Scientist: A leucine on a helix of FliS, the flagellar secretion chaperone of Litorivicinus lipolyticus, lies under this nanobody's CDR2.

The target is: MTQTNDSGVAHVTGTLAAKAYSNVNVSSQSGASKSRLILMLLDGALARMGAGEAAIQRKDFEAKATNLTRAMDITLALKASLDMESGGKLARNLKNVYDFVERTLLLVIARNDLEKLAQCRLHLNTIREGWVTVVDSELNPG

The starting nanobody is: QVQLVETGGGLVQPGGSLRLSCTASGFDFSLSAMTWYRQAPGKQRELVAVISPSGFITNYTDSVRGRFTISRDNTKNMVYLQMNSLKPEDTAVYYCNVQETPSWGQGTQVTVSS

Predicted starting complex, target first:
């Protein structure tokens, strides 16, 4: 399991997204949708990977470990929230990408491998772009 | 002071098993990713396995995947390497390490007789 093809996460619809994360609950008091919560987590993980990249470049290994471990924790939360029973092919494909990202970030921490970190960011950004479309559709139904 | 003590090495026949242990002190063990490396004579030290602080995420070099298992016990500050289906090319001195420091222990010798 050294590489994951992320083509199965590039075309996310609102129906598929809802099924992949059917067990996620959001407080009505927050005003946030389930899709927006997932997007915020994806943005958080990507921001942490960016901070980790900058830390590696300046040789700040404490900041590298802190930021990349946080990115791993966010990715684990995204994976743990998947509905593997009813989420269908999208849930399985998302799990495979999250598994790849988690294992690869661990190698980035061990080897300061910026190329592998860029691969993690690319895969997660592909998922993020799909969720942006879902969130935009929720705001502009029609 | 970071201290890393590796144990459990020895002589084993091909196909056999060994379990290596690493006792770690001098840092926040439960907050650190831990790594096993090995160094065969005349070769550079190479990564074998790595484990996340929580123990839930692991990775391996391709030559040991499916045969070796890294694990940890955060209550004992211990890291382990279960080595199954050993091959002569696994012969090396094995070291554990923590990614925030370049400190190394003495390692433990693993010899797989042909």
């Amino acid at each position: 399991m050294t590489q994951t093809n992320d083509s199965g996460v590039a075309h996310v619809t609102g129906t598929l997204a809802a099924k992949a994360y059917s067990n996620v609950n959001v407080s009505s008091q927050s005003g946030a949708s389930k899709s927006r919560l997932i997007l915020m987590l994806l943005d958080g993980a990507l921001a942490r990977m960016g901070a980790g990249e900058a830390a590696i470049q300046r040789k700040d290994f404490e900041a590298k470990a802190t930021n990349l471990t946080r990115a791993m924790d966010i990715t684990l939360a995204l994976k743990a929230s998947l509905d593997m029973e009813s989420g269908g092919k999208l849930a399985r494909n998302l799990k495979n990408v999250y598994d790849f990202v988690e294992r690869t970030l661990l190698l980035v921490i061990a080897r300061n491998d910026l190329e592998k970190l860029a691969q993690c960011r690319l895969h997660l950004n592909t998922i993020r772009e799909g969720w942006v479309t879902v969130v935009d559709s929720e705001l502009n139904p029609g | 002071q970071v201290q890393l003590v590796e144990t459990g090495g020895g002589l084993v026949q091909p196909g056999g098993s060994l379990r290596l242990s690493c006792t770690a002190s001098g840092f926040d063990f439960s907050l650190s990713a831990m790594t096993w490396y090995r160094q065969a004579p005349g070769k550079q030290r190479e990564l074998v396995a790595v484990i996340s602080p929580s123990g839930f995420i692991t990775n391996y070099t391709d030559s040991v995947r499916g045969r070796f298992t890294i694990s940890r016990d955060n209550t004992k500050n211990m890291v382990y390497l279960q080595m199954n289906s050993l091959k002569p090319e696994d012969t090396a001195v094995y070291y554990c390490n923590v990614q925030e420091t370049p400190s190394w222990g003495q390692g433990t010798q693993v010899t797989v007789s042909s």

Colleague: That is target L106, numbering sequentially, as for the nanobody too. Binder V50, S52 and I57 rest against it. All structures and outcomes here come from computation, with no affinity measured.

Scientist: In the binder's CDR3, E100 grazes target A65 and T101 has no stable contact. Does E100P/T101S impair binding?

Colleague: No, predicted binding improves, making this the baseline. P100 rests on target F61, while S101 stays unengaged. Proline's nonpolar ring may suit that aromatic side chain, though neither substitution is tested alone.

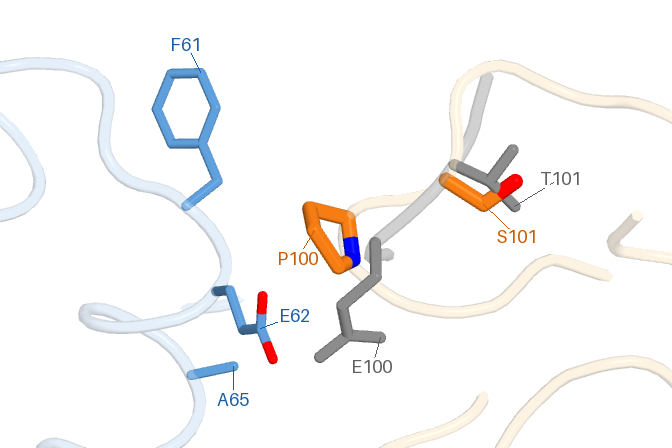
E100P/T101S near target F61, E62 and A65, with old side chains gray, new ones orange and target residues blue. Throughout, dashed lines are the polar contacts of just the one model drawn; the text goes by what most predictions agree on, which may be fewer bonds.

Scientist: V50 in CDR2 contacts target L106. What happens to binding in the V50I variant?

Colleague: It is predicted to rise, and I50 is kept. It still meets target L106, where its extra carbon probably makes a snugger hydrophobic fit.

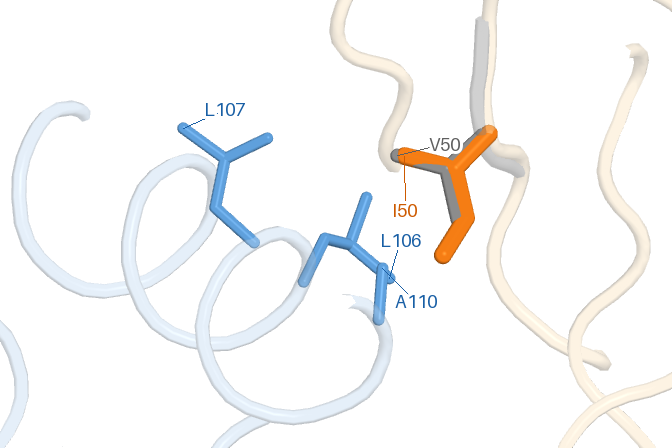
V50I beside target L106, L107 and A110.

Scientist: I57 in CDR2 spans target M72, E102, R103 and L106, and Q99 in CDR3 meets target I109. If I57R/Q99S were the only difference from the baseline, would binding remain the same?

Colleague: No, predicted binding would fall sharply, so the baseline stands. No reliable pose emerges. Arginine may disrupt nonpolar packing, and serine may fall short of target I109.

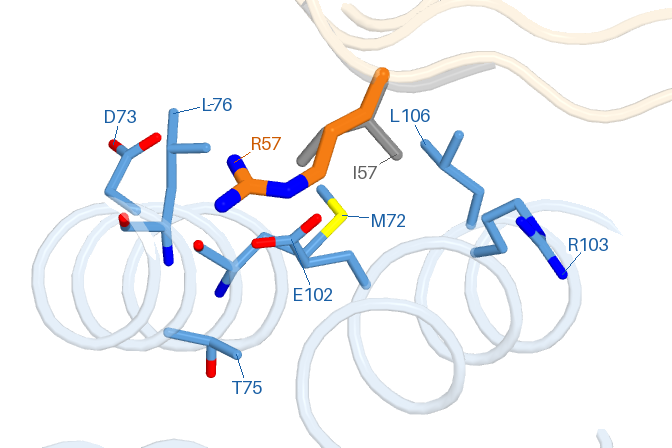
I57R, overlaid on the earlier pose, near target M72, E102, R103 and L106.

Scientist: In CDR2, I50 touches target L106 and P53 touches target T69. Does I50V/P53Y impair binding?

Colleague: Yes, severely in the prediction, and the variant is dropped. Both contacts persist, and Y53 adds a hydrogen bond to target D73, so contacts don't explain the loss. Valine undoes the earlier gain, and removing proline may loosen the loop.

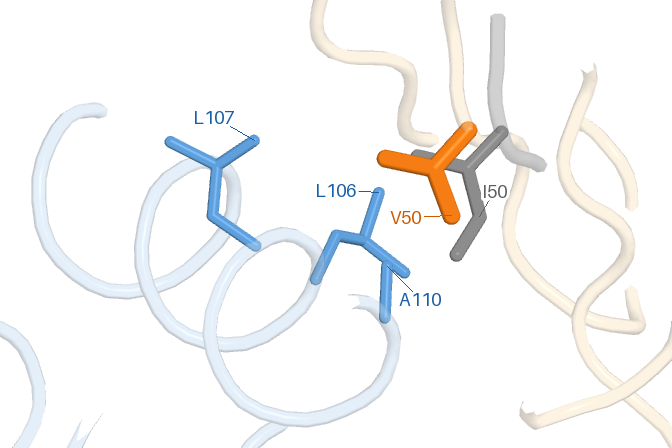
I50V beside target L106, L107 and A110.

Scientist: Back to binder I57, lying across target M72, E102, R103 and L106. What happens with I57E?

Colleague: Modelled binding drops steeply, so isoleucine stays. The variant cannot be placed with confidence. Glutamate probably pays for burying its charge against nonpolar side chains, and target E102 may repel it.

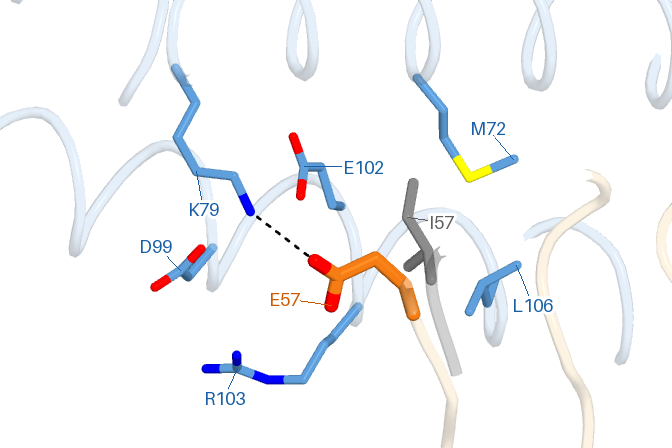
I57E among target M72, E102, R103 and L106.

Scientist: F56 in CDR2 leans on target L76, and binder Q99 on target I109. With only F56H/Q99W changed, would binding hold?

Colleague: No, it is predicted to be far weaker, and neither is kept. There is no trustworthy pose. Histidine is less hydrophobic than phenylalanine, and tryptophan may be too bulky, but their effects can't be separated.

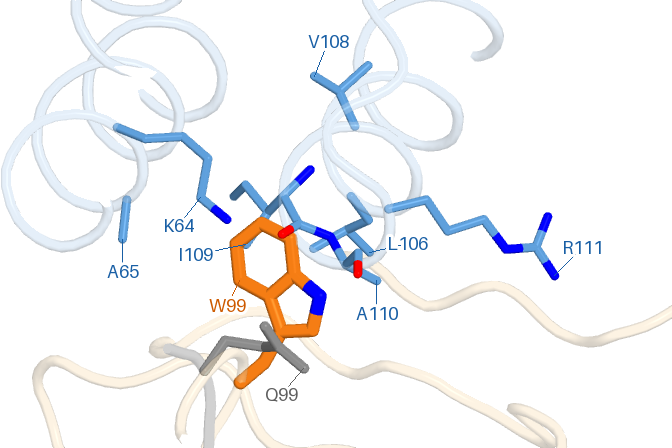
Q99W, overlaid on the earlier pose, near target K64, I109 and A110.

Scientist: Binder I50 and P53 still meet target L106 and T69, respectively. Does I50T/P53V impair binding?

Colleague: Yes, predicted binding suffers badly, and the baseline stays. No convincing complex forms in the model. Threonine puts a hydroxyl at a hydrophobic contact, while valine lacks proline's backbone constraint; either could matter.

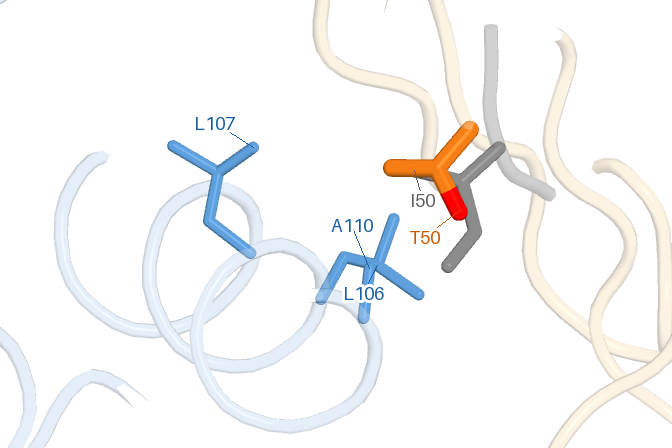
I50T beside target L106, L107 and A110.

Scientist: In CDR2, F56 contacts target L76, while T58 skims target R103 and L106. What happens in the F56T/T58I variant?

Colleague: Binding is expected to go down, so it is set aside. T56 only brushes target L76, and I58 remains as peripheral as threonine. Lost aromatic packing is a plausible cause, though it isn't isolated.

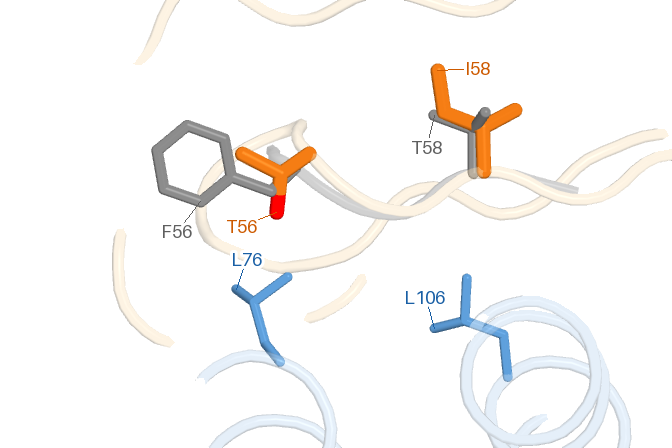
F56T/T58I near target L76 and L106.

Scientist: Neither A33 in CDR1 nor P102 in CDR3 touches the target consistently. If A33L/P102V were the only difference, would binding remain the same?

Colleague: No, predicted binding would increase, and both join the baseline. L33 reaches target I109, V102 makes no lasting contact, and binder N59 gains packing against target L106. Leucine may extend the hydrophobic interface, though V102 could help through loop shape.

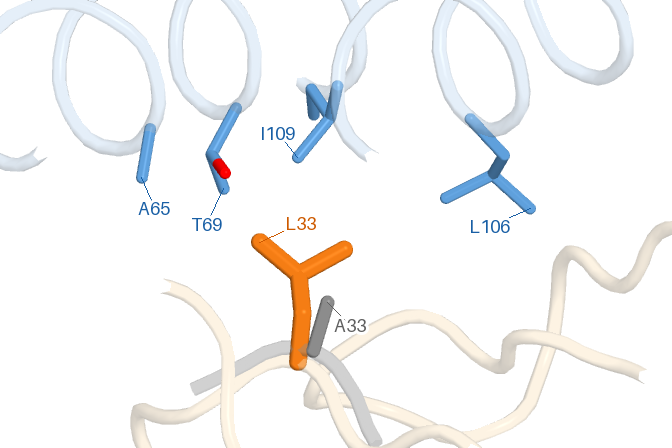
A33L near target A65, T69, L106 and I109.

Scientist: Binder T58 grazes target R103 and L106. Its CDR2 neighbor N59 hydrogen-bonds to the target's R103 backbone and lies against R103, L106 and L107. Does T58D/N59Q impair binding?

Colleague: Yes, the computed loss is large, and both are discarded. The pose becomes uncertain. Glutamine's extra length may misplace the hydrogen-bonding amide, and aspartate adds a charge that may be costly.

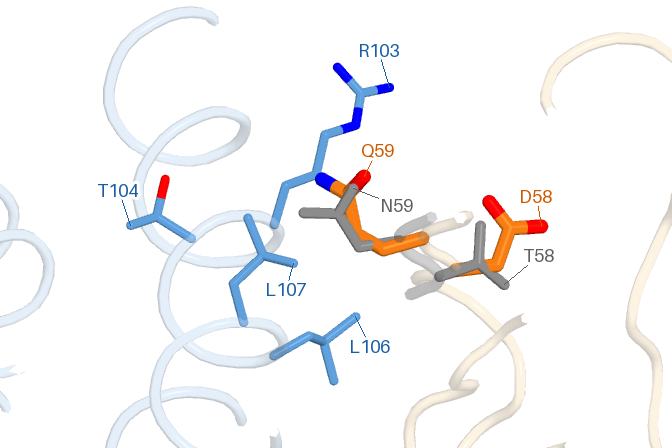
T58D/N59Q beside target R103, T104, L106 and L107.

Scientist: Binder I50 meets target L106, and P100 now rests on target F61 and E62. What happens with I50V/P100A?

Colleague: Predicted binding goes far down, leaving the baseline unchanged. No dependable pose is found. Trimming both side chains probably loosens packing at separate patches, and alanine may make CDR3 more flexible.

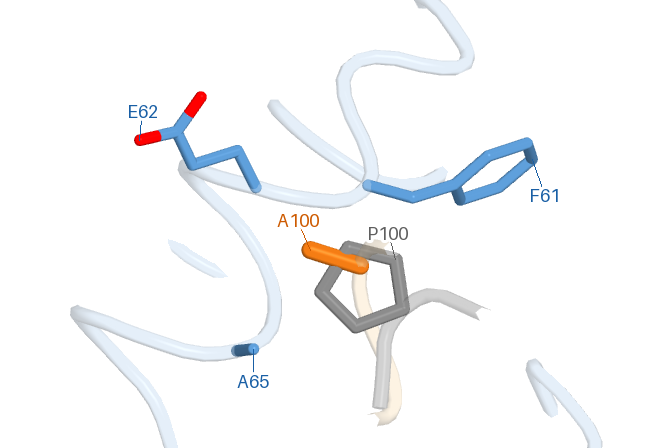
P100A near target F61, E62 and A65.

Scientist: Binder L33 contacts target I109, while S52 in CDR2 now just brushes target M72 and L106. Would binding stay the same with only L33R/S52V?

Colleague: No, a large decrease is predicted, so neither carries forward. The nanobody's placement is unclear. Arginine brings charge to a nonpolar contact, and branched valine may crowd serine's space.

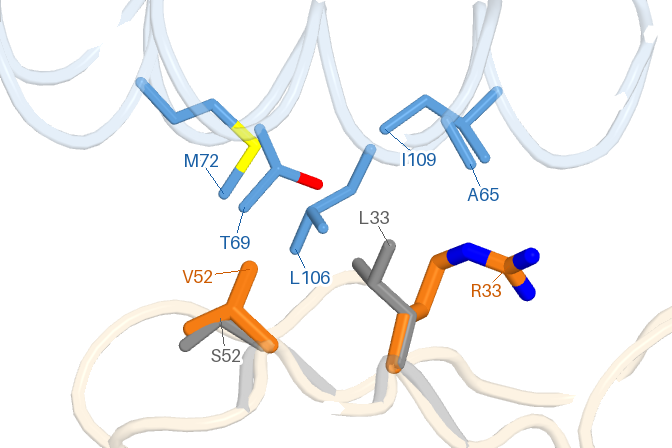
L33R/S52V, overlaid on the earlier pose, near target M72, L106 and I109.

Scientist: Binder L33 and I50 cover target I109 and L106, respectively. Does L33G/I50M impair binding?

Colleague: Yes, modelled binding is much weaker, and the baseline holds. Without a credible pose, I can only infer that glycine gives up leucine's packing, or that flexible methionine fits less well than isoleucine.

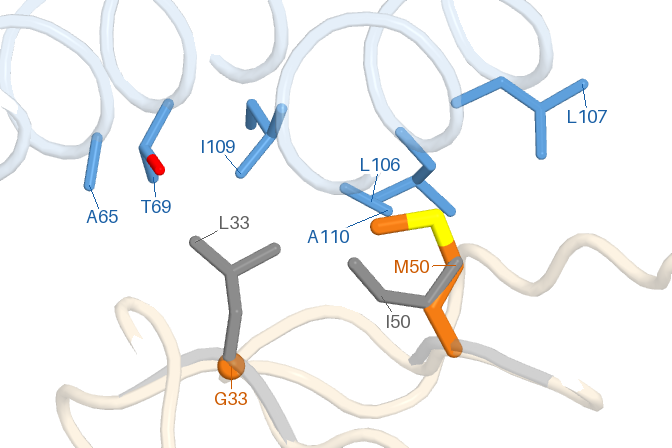
L33G/I50M, overlaid on the earlier pose, near target L106, L107, I109 and A110.

Scientist: Again, binder L33 sits on target I109, with S52 skimming target M72 and L106. What happens in the L33A/S52R variant?

Colleague: Binding is expected to fall greatly, so it isn't kept. The pose is unresolved. Earlier baselines accommodate A33, which casts suspicion on the large, charged R52, although losing leucine may contribute.

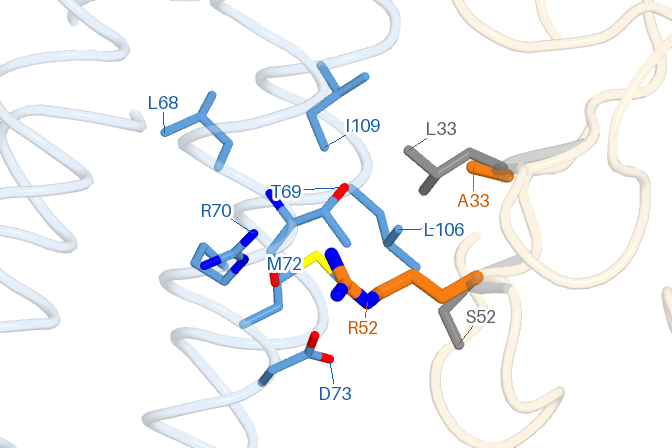
L33A/S52R, overlaid on the earlier pose, near target T69, M72, L106 and I109.

Scientist: In this baseline, binder F56 touches target L76 only lightly. If F56Y were the sole difference, would binding remain the same?

Colleague: Yes, predicted binding is about the same, and F56 stays. Tyrosine sits more fully against target L76 without a clear benefit, suggesting that either aromatic ring serves.

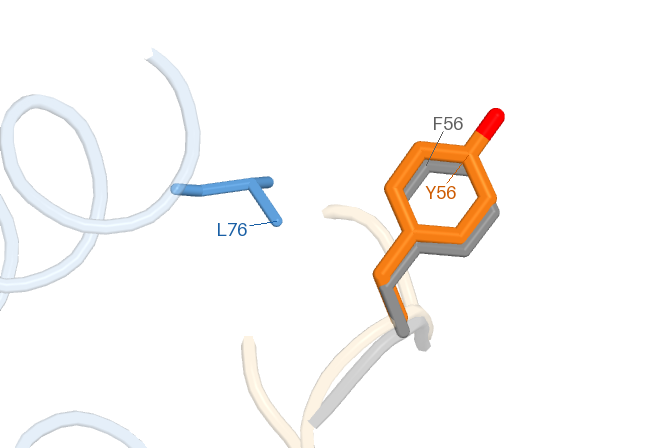
F56Y beside target L76.

Scientist: Which design comes out best overall?

Colleague: The one carrying A33L/V50I/E100P/T101S/P102V. Its predicted binding is far better than the starting nanobody's, with moderate confidence in the interface.

Its sequence is: QVQLVETGGGLVQPGGSLRLSCTASGFDFSLSLMTWYRQAPGKQRELVAIISPSGFITNYTDSVRGRFTISRDNTKNMVYLQMNSLKPEDTAVYYCNVQPSVSWGQGTQVTVSS

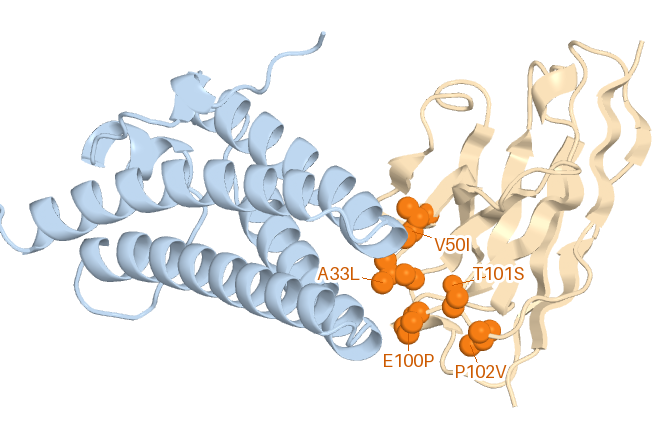
The final complex, with the target pale blue, the binder pale orange and side chains that differ from the start as orange spheres.

Scientist: So what does this target want from a binder?

Colleague: The predictions favor closely fitted nonpolar side chains along its helices: I50 on target L106, and I57 across target M72, E102, R103 and L106. Single substitutions support both. They also favor L33 on target I109 and P100 on target F61 and E62, though that evidence comes from paired changes.

Around these, the best model has N59's short amide bonding to the target's R103 backbone, Q99 on target I109, and P53 on target T69. Framework L47 meets target A110, and T61 hydrogen-bonds to target R111, though neither is varied. A small residue at binder position 52 and phenylalanine or tyrosine at 56 appear suitable.

The predictions argue against charge at binder position 57 and valine at 50. Less directly, they disfavor arginine at 33 or 52, shrinking 33 or 100, and the replacements tried for P53, N59 and Q99.